Client: The target is 3-oxoacyl-[acyl-carrier protein] reductase from Halanaerobium.

Target sequence: MDLKIKGNSAIVTASSSGLGKAAAAALVKEGVNVVINGRDQQKLDSALKELNELNGGRVISCQGDITKKEDIKRLVKTAVDNFGRLDHLVTSAGGPPAKSFLETTEADWYDSYELLVMSVVRLIKESVEFLKKDGGGTIVNIT

Starting minibinder: GRDVVAKSADEFREALERAARSGEIVRVTLDDPDMSPDEKFEVANSAAVELAASDPEGARYRTFISIDPEGRVTVSVERLPN

Co-folded model of the target and the binder:
Amino acid sequence: MDLKIKGNSAIVTASSSGLGKAAAAALVKEGVNVVINGRDQQKLDSALKELNELNGGRVISCQGDITKKEDIKRLVKTAVDNFGRLDHLVTSAGGPPAKSFLETTEADWYDSYELLVMSVVRLIKESVEFLKKDGGGTIVNIT
Amino acid sequence: GRDVVAKSADEFREALERAARSGEIVRVTLDDPDMSPDEKFEVANSAAVELAASDPEGARYRTFISIDPEGRVTVSVERLPN
């Protein structure tokens, strides 16, 4: 992590547990202010407490479903309104269905597309004007 | 790592696919003057997802995307172990 990122602002999706929470923790330790996200408020509350104990950047939460456009808009607005900038996106979503090709329904593929492609596209569209500021920005996506 | 500049979405997808097949870390820059930054991000993200979806072992990929103030988008992908 570049130590020159202290004071930056980031959104980490699906960050109430797992890889997303670990990524959020790493950013917080570098002095980055972070919005964490997830669908389960109880898991978010637990992660928020844990992450704010790291004595780094500030952490706030924004409960939401990244397959929903309005939740994405609110997530970006939360970051910008609270931190005044947005420099990093860390996105993590599940992979394609674990089913064989013949067992994978058309609906399974549309659901995967919404989660893996459209959620990130929408997040980027809402964020790009902020990501370009302040020397540019970065996105890390795990698919 | 190796750096590649693509002047179109088609060149970008081909370069990213070659990088993924070779296993080498390659940074591919999409520098198409006719594309907006939004469109460049869309191409970068969809190309990375398509690589993951087409992986015969179902491997996950880490995609690093950067944008500079001029709106140039650079991508690298890393295939993650299962």

Consultant: Every structure and binding outcome here is a computed prediction rather than a measurement.

Client: What happens with V49I and I67T in the binder?

Consultant: Predicted affinity decreases. V49, on the binder's second helix, rests against target L116. I67, on its third strand, meets target L131 and K132 and forms a backbone hydrogen bond with G137. The variant cannot be placed reliably, so its new contacts are unknown.

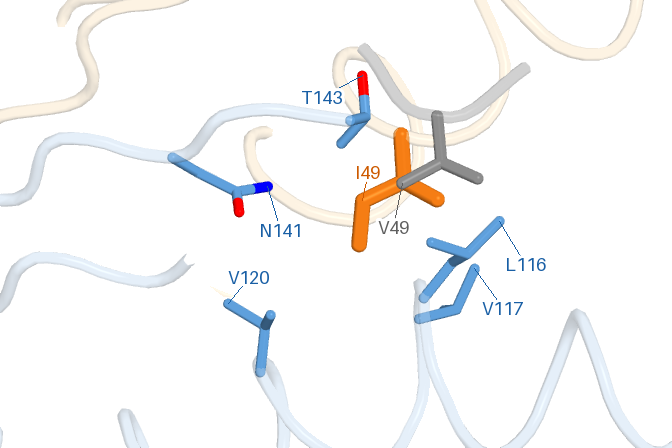
V49I overlaid on the earlier pose, with the old side chain gray, the new one orange and target residues, including L116 and V117, blue. The close-ups each come from a single predicted structure, whose polar contacts are dashed; only those that persist from model to model count as bonds in the text.

Client: And I67Q with L80I?

Consultant: This variant is predicted to bind worse, and its position is uncertain. Binder loop residue L80 has no consistent target contact to lose, so I suspect the polar glutamine, a poor partner for target L131.

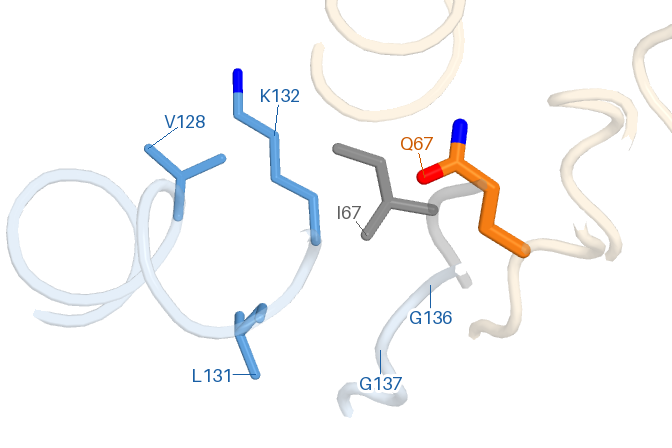
I67Q with target V128, L131 and K132.

Client: How about N45D and Y61V?

Consultant: The calculation disfavors them, giving no trustworthy complex. Binder N45, on the second helix, touches target V120 and hydrogen-bonds to N141, while binder Y61, on the third strand, pairs its backbone with target T143. Aspartate may put a charge against a greasy surface, though either swap could be responsible.

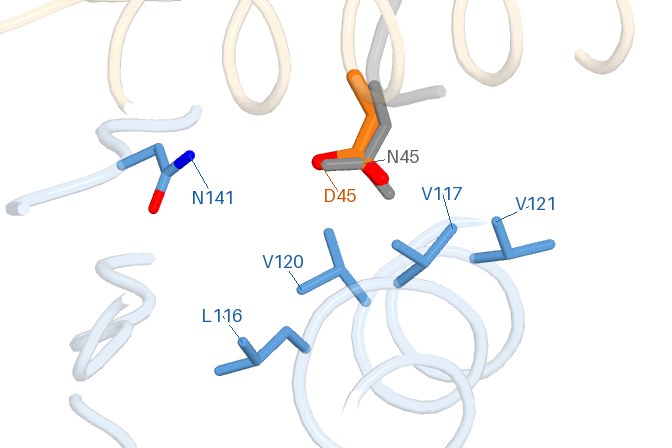
N45D with target V120 and N141.

Client: What does F41R do?

Consultant: Its predicted effect is negative. The phenylalanine reaches from the second helix into a hydrophobic patch of target I124, V128 and I139. No dependable arrangement emerges with arginine, whose charge probably suits that patch poorly.

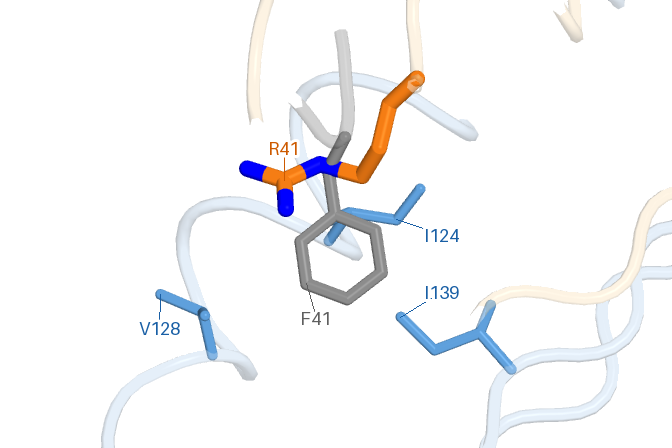
F41R with target I124, V128 and I139.

Client: And I67T alone?

Consultant: Predicted affinity falls, and the binder has no clear placement. Smaller, more polar threonine presumably covers target L131 less well than isoleucine. This swap could therefore explain the first variant without any harm from V49I.

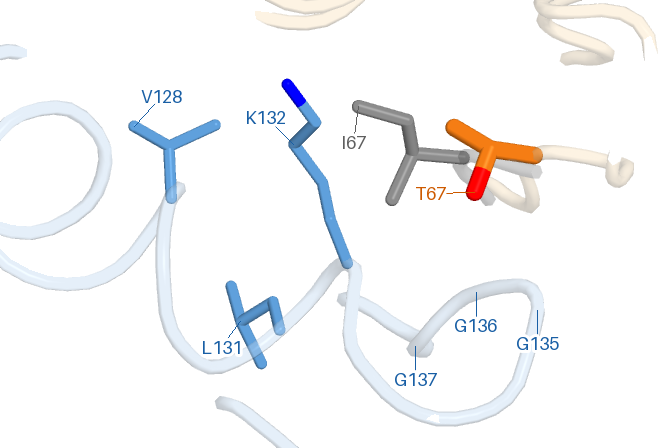
I67T with target L131, K132 and G137.

Client: What about R60K with R62I?

Consultant: Predicted binding is about the same, so the starting sequence remains the working design. In a binder loop, R60 lies against target T143, which lysine only grazes. On the third strand, arginine and isoleucine at 62 both just brush target V140 and N141, with isoleucine also skimming I142.

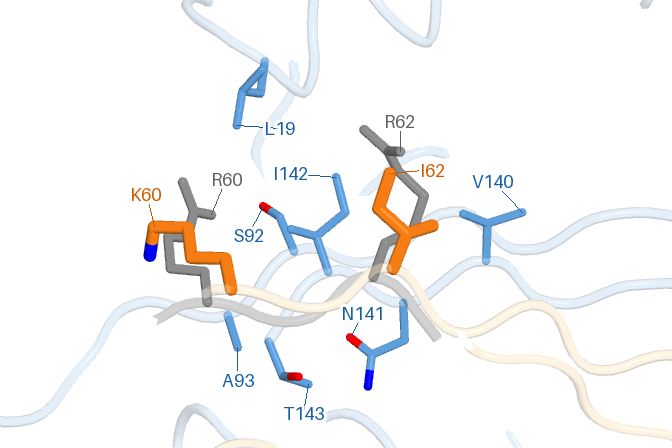
R60K and R62I with target V140, N141, I142 and T143.

Client: And R62M with F64A?

Consultant: That pair is disfavored by the calculation, with no reliable docking. F64, on the third strand, covers target V140, whereas binder R62 makes little contact. Removing the ring seems the likelier cause.

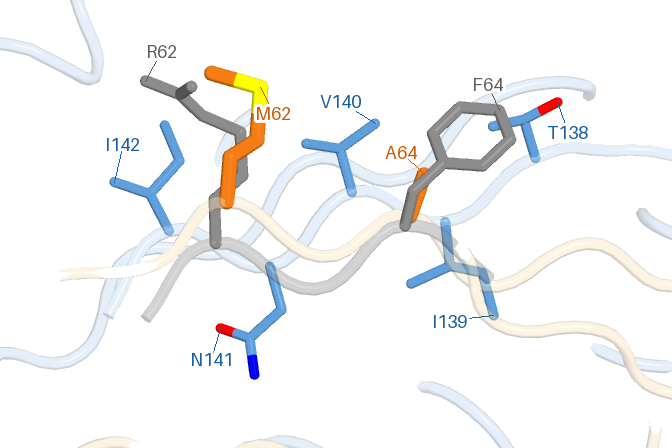
F64A and R62M with target V140, N141 and I142.

Client: What about R62G with F64Y?

Consultant: Predicted affinity increases, and this becomes the working design. Tyrosine keeps an aromatic ring on target V140, while glycine scarcely reaches target N141. Elsewhere, binder R60 gains target L19 and binder I67 gains target V128. Binder F41 trades target V128 and I139 for V120, and binder E42 leaves target V121. The interface seems to resettle, but these contacts do not show which swap helps.

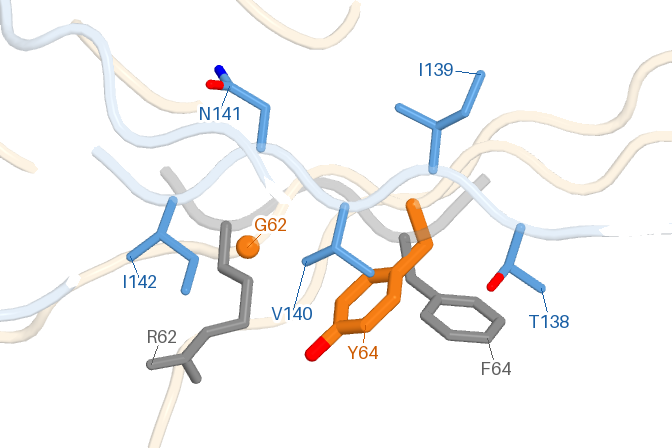
F64Y and R62G with target V140, N141 and I142.

Client: How does I67W fare?

Consultant: It is predicted to bind worse. Binder I67 now nestles among target V128, L131 and I139, and the tryptophan variant finds no convincing fit. The ring is probably too bulky. Taken with threonine and glutamine, this suggests that both size and hydrophobicity matter here.

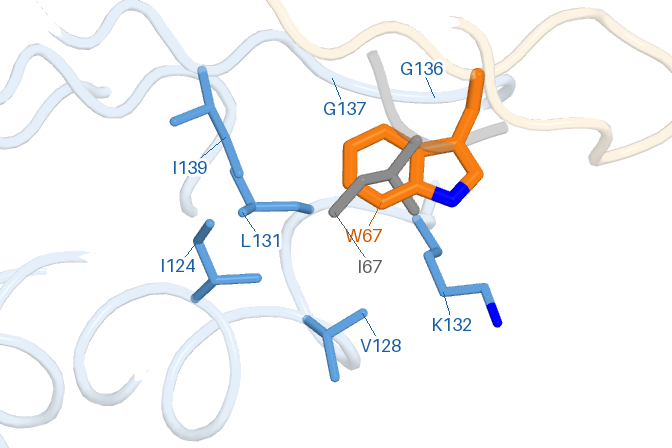
I67W with target V128, L131 and I139.

Client: And T63S with P69Y?

Consultant: Predicted affinity drops sharply, leaving the new contacts unresolved. Binder T63 pairs its backbone with target N141, and P69, in the loop after the third strand, lies on target G135 and G136. Serine favors strands less than threonine, and replacing proline may loosen the loop, so either could contribute.

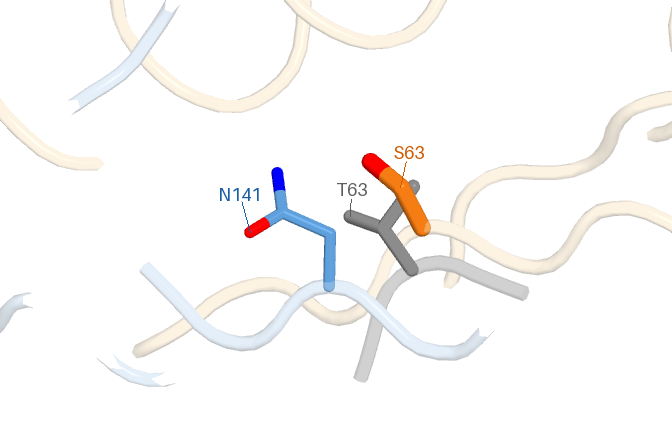
T63S with target N141.

Client: What about A52L and Y64K?

Consultant: The predicted effect is strongly negative, with no credible bound arrangement. A52, on the second helix, only grazes target T143, but leucine might crowd it. Lysine replaces the ring on target V140. As with F64A, ring loss is a plausible cause that is not isolated.

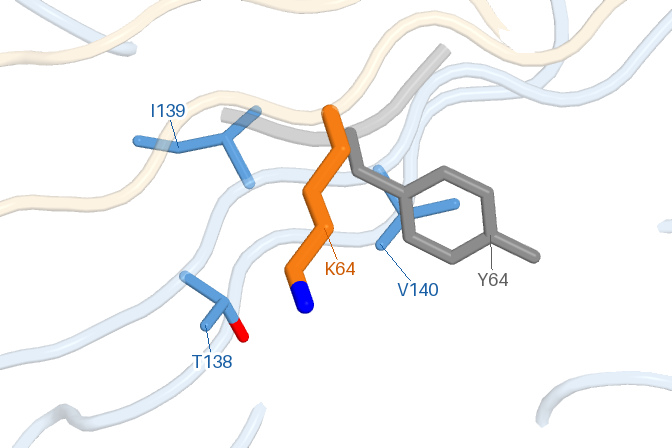
Y64K with target T138, I139 and V140.

Client: What does S66R do?

Consultant: It is favored by the calculation and joins the working design. Serine on the third strand hardly reaches target G137 and T138. Arginine hydrogen-bonds to the backbone of target G135 and rests on G136, so its length probably suits this glycine-rich loop, where the backbone is accessible. Binder A52 also settles on target T143, and binder R60 and L80 on target I142.

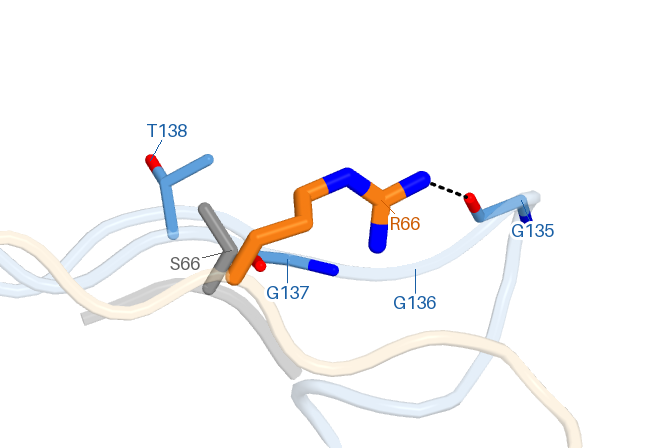
S66R with target G135, G136, G137 and T138.

Client: And N45Q with G62L?

Consultant: This variant is predicted to bind far better, and both swaps carry forward. Binder Q45 keeps asparagine's hydrogen bond to target N141, adds one to the backbone of target L116, and lies against V117 and V120. Its extra methylene plausibly supplies both reach and nonpolar surface. Leucine at 62 presses on target I142, which glycine only brushes. Both changes look useful, and their shares cannot be separated.

Elsewhere, binder D38 leans on target K125, binder E42 hydrogen-bonds to target Y113, and binder F41 shifts from target V120 back to V128. Binder R60 and L80 let go of target I142.

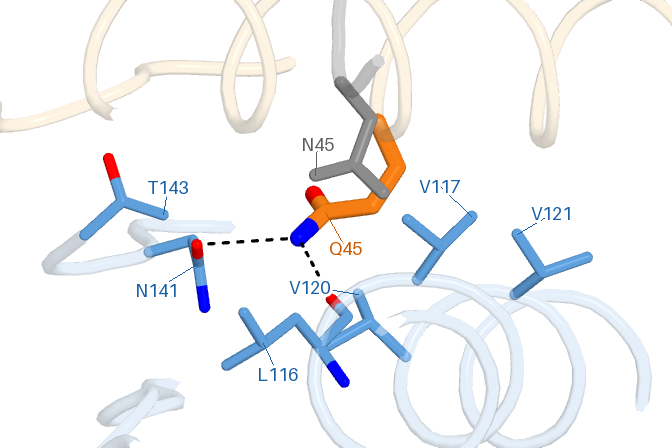
N45Q with target L116, V117, V120 and N141.

Client: How about Y61K with P69Y?

Consultant: The calculation strongly disfavors them and cannot settle on a placement. Lysine could in principle keep the backbone bond from binder Y61 to target T143, while tyrosine may fit target G135 and G136 less neatly than proline. Both variants containing P69Y fare badly, which casts suspicion on it without proving the case.

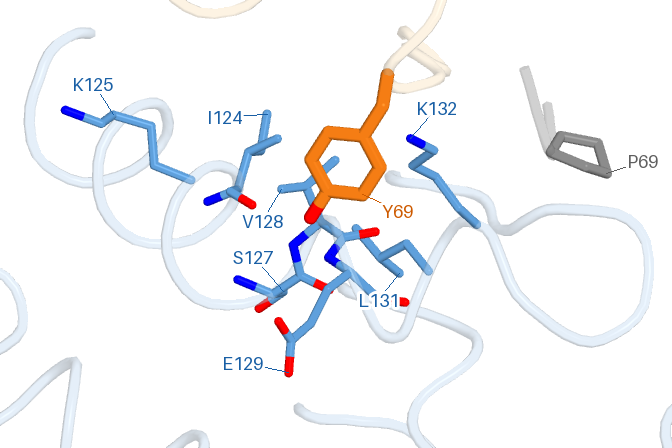
P69Y overlaid on the earlier pose, with target V128, L131 and K132.

Client: And Q45K with I65G?

Consultant: Predicted affinity decreases greatly. Lysine touches target L116 and V117 and hydrogen-bonds to N141 and T143, but lacks glutamine's bond to the L116 backbone and its contact with V120. Glycine at binder 65 keeps the backbone bond to target I139, yet loses the side-chain packing there and may weaken the strand. Among other shifts, binder L62 loses target I142 and binder A53 gains target P96. Either swap could drive the decline.

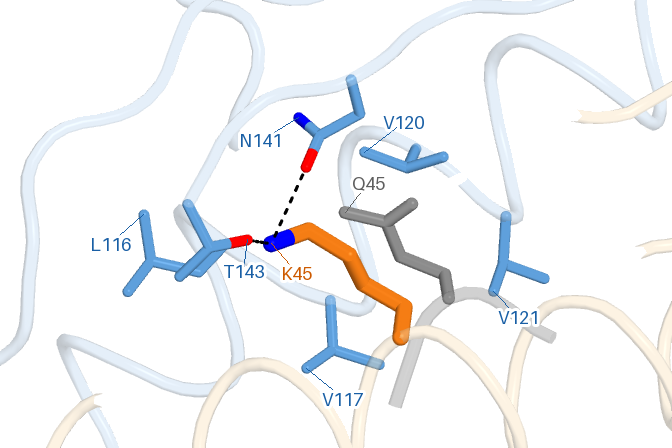
Q45K with target L116, V117, N141 and T143.

Client: What about D38S and I65V?

Consultant: The predicted effect is negative. D38, on the second helix, forms a salt bridge with target K125, whereas serine makes no lasting contact. Valine at binder 65 retains both the backbone bond and the packing with target I139. That points toward the lost charge pair, although binder E42 also loses its bond to target Y113 and the smaller valine may contribute.

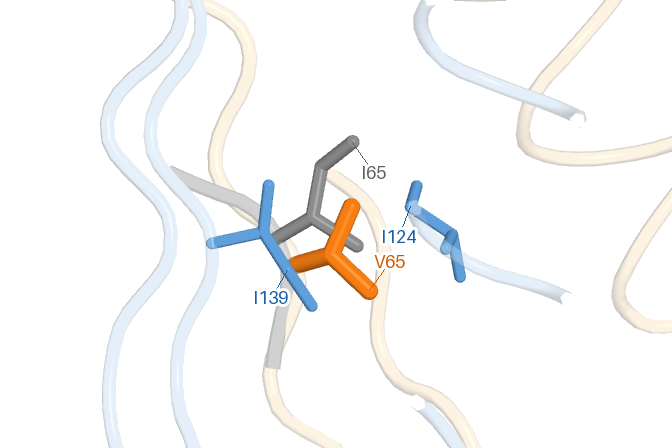
I65V with target I124 and I139.

Client: Which design comes out best overall?

Consultant: The one carrying N45Q, R62L, F64Y and S66R. It is predicted to bind far better than the start, with a confidently modelled interface.

Final sequence: GRDVVAKSADEFREALERAARSGEIVRVTLDDPDMSPDEKFEVAQSAAVELAASDPEGARYLTYIRIDPEGRVTVSVERLPN

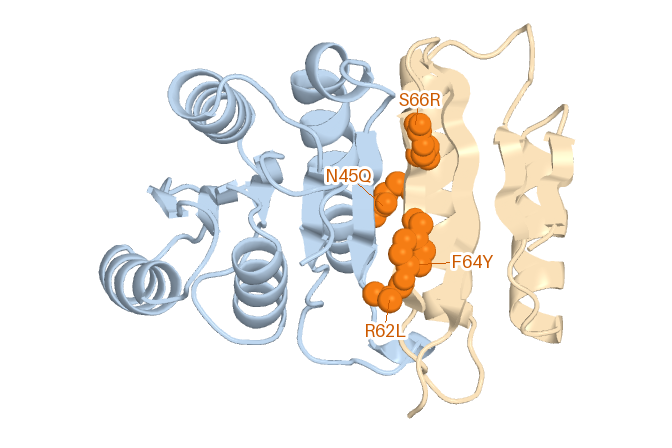
The whole final complex, with the target pale blue, the binder pale orange and side chains that differ from the start as orange spheres.

Client: So what does this target want from a binder?

Consultant: The predictions favor a strand whose backbone at binder 61, 63, 65 and 67 pairs with target T143, N141, I139 and G137. Along it, they favor arginine at 66 for the target's glycine loop and a medium-sized hydrophobic residue, isoleucine, at 67. Paired swaps also suggest leucine at 62, an aromatic ring at 64 and isoleucine at 65, covering target I142, V140 and I139 respectively.

On the binder's helix, they favor phenylalanine at 41 against target I124 and V128. More tentatively, they favor glutamine at 45 bridging target L116 and N141, and an acid at 38 facing target K125.

They argue against arginine at binder 41 and polar or oversized residues at 67. With less certainty, they also discourage a charge at 45, losing the ring at 64, glycine at 65 and tyrosine in place of proline at 69.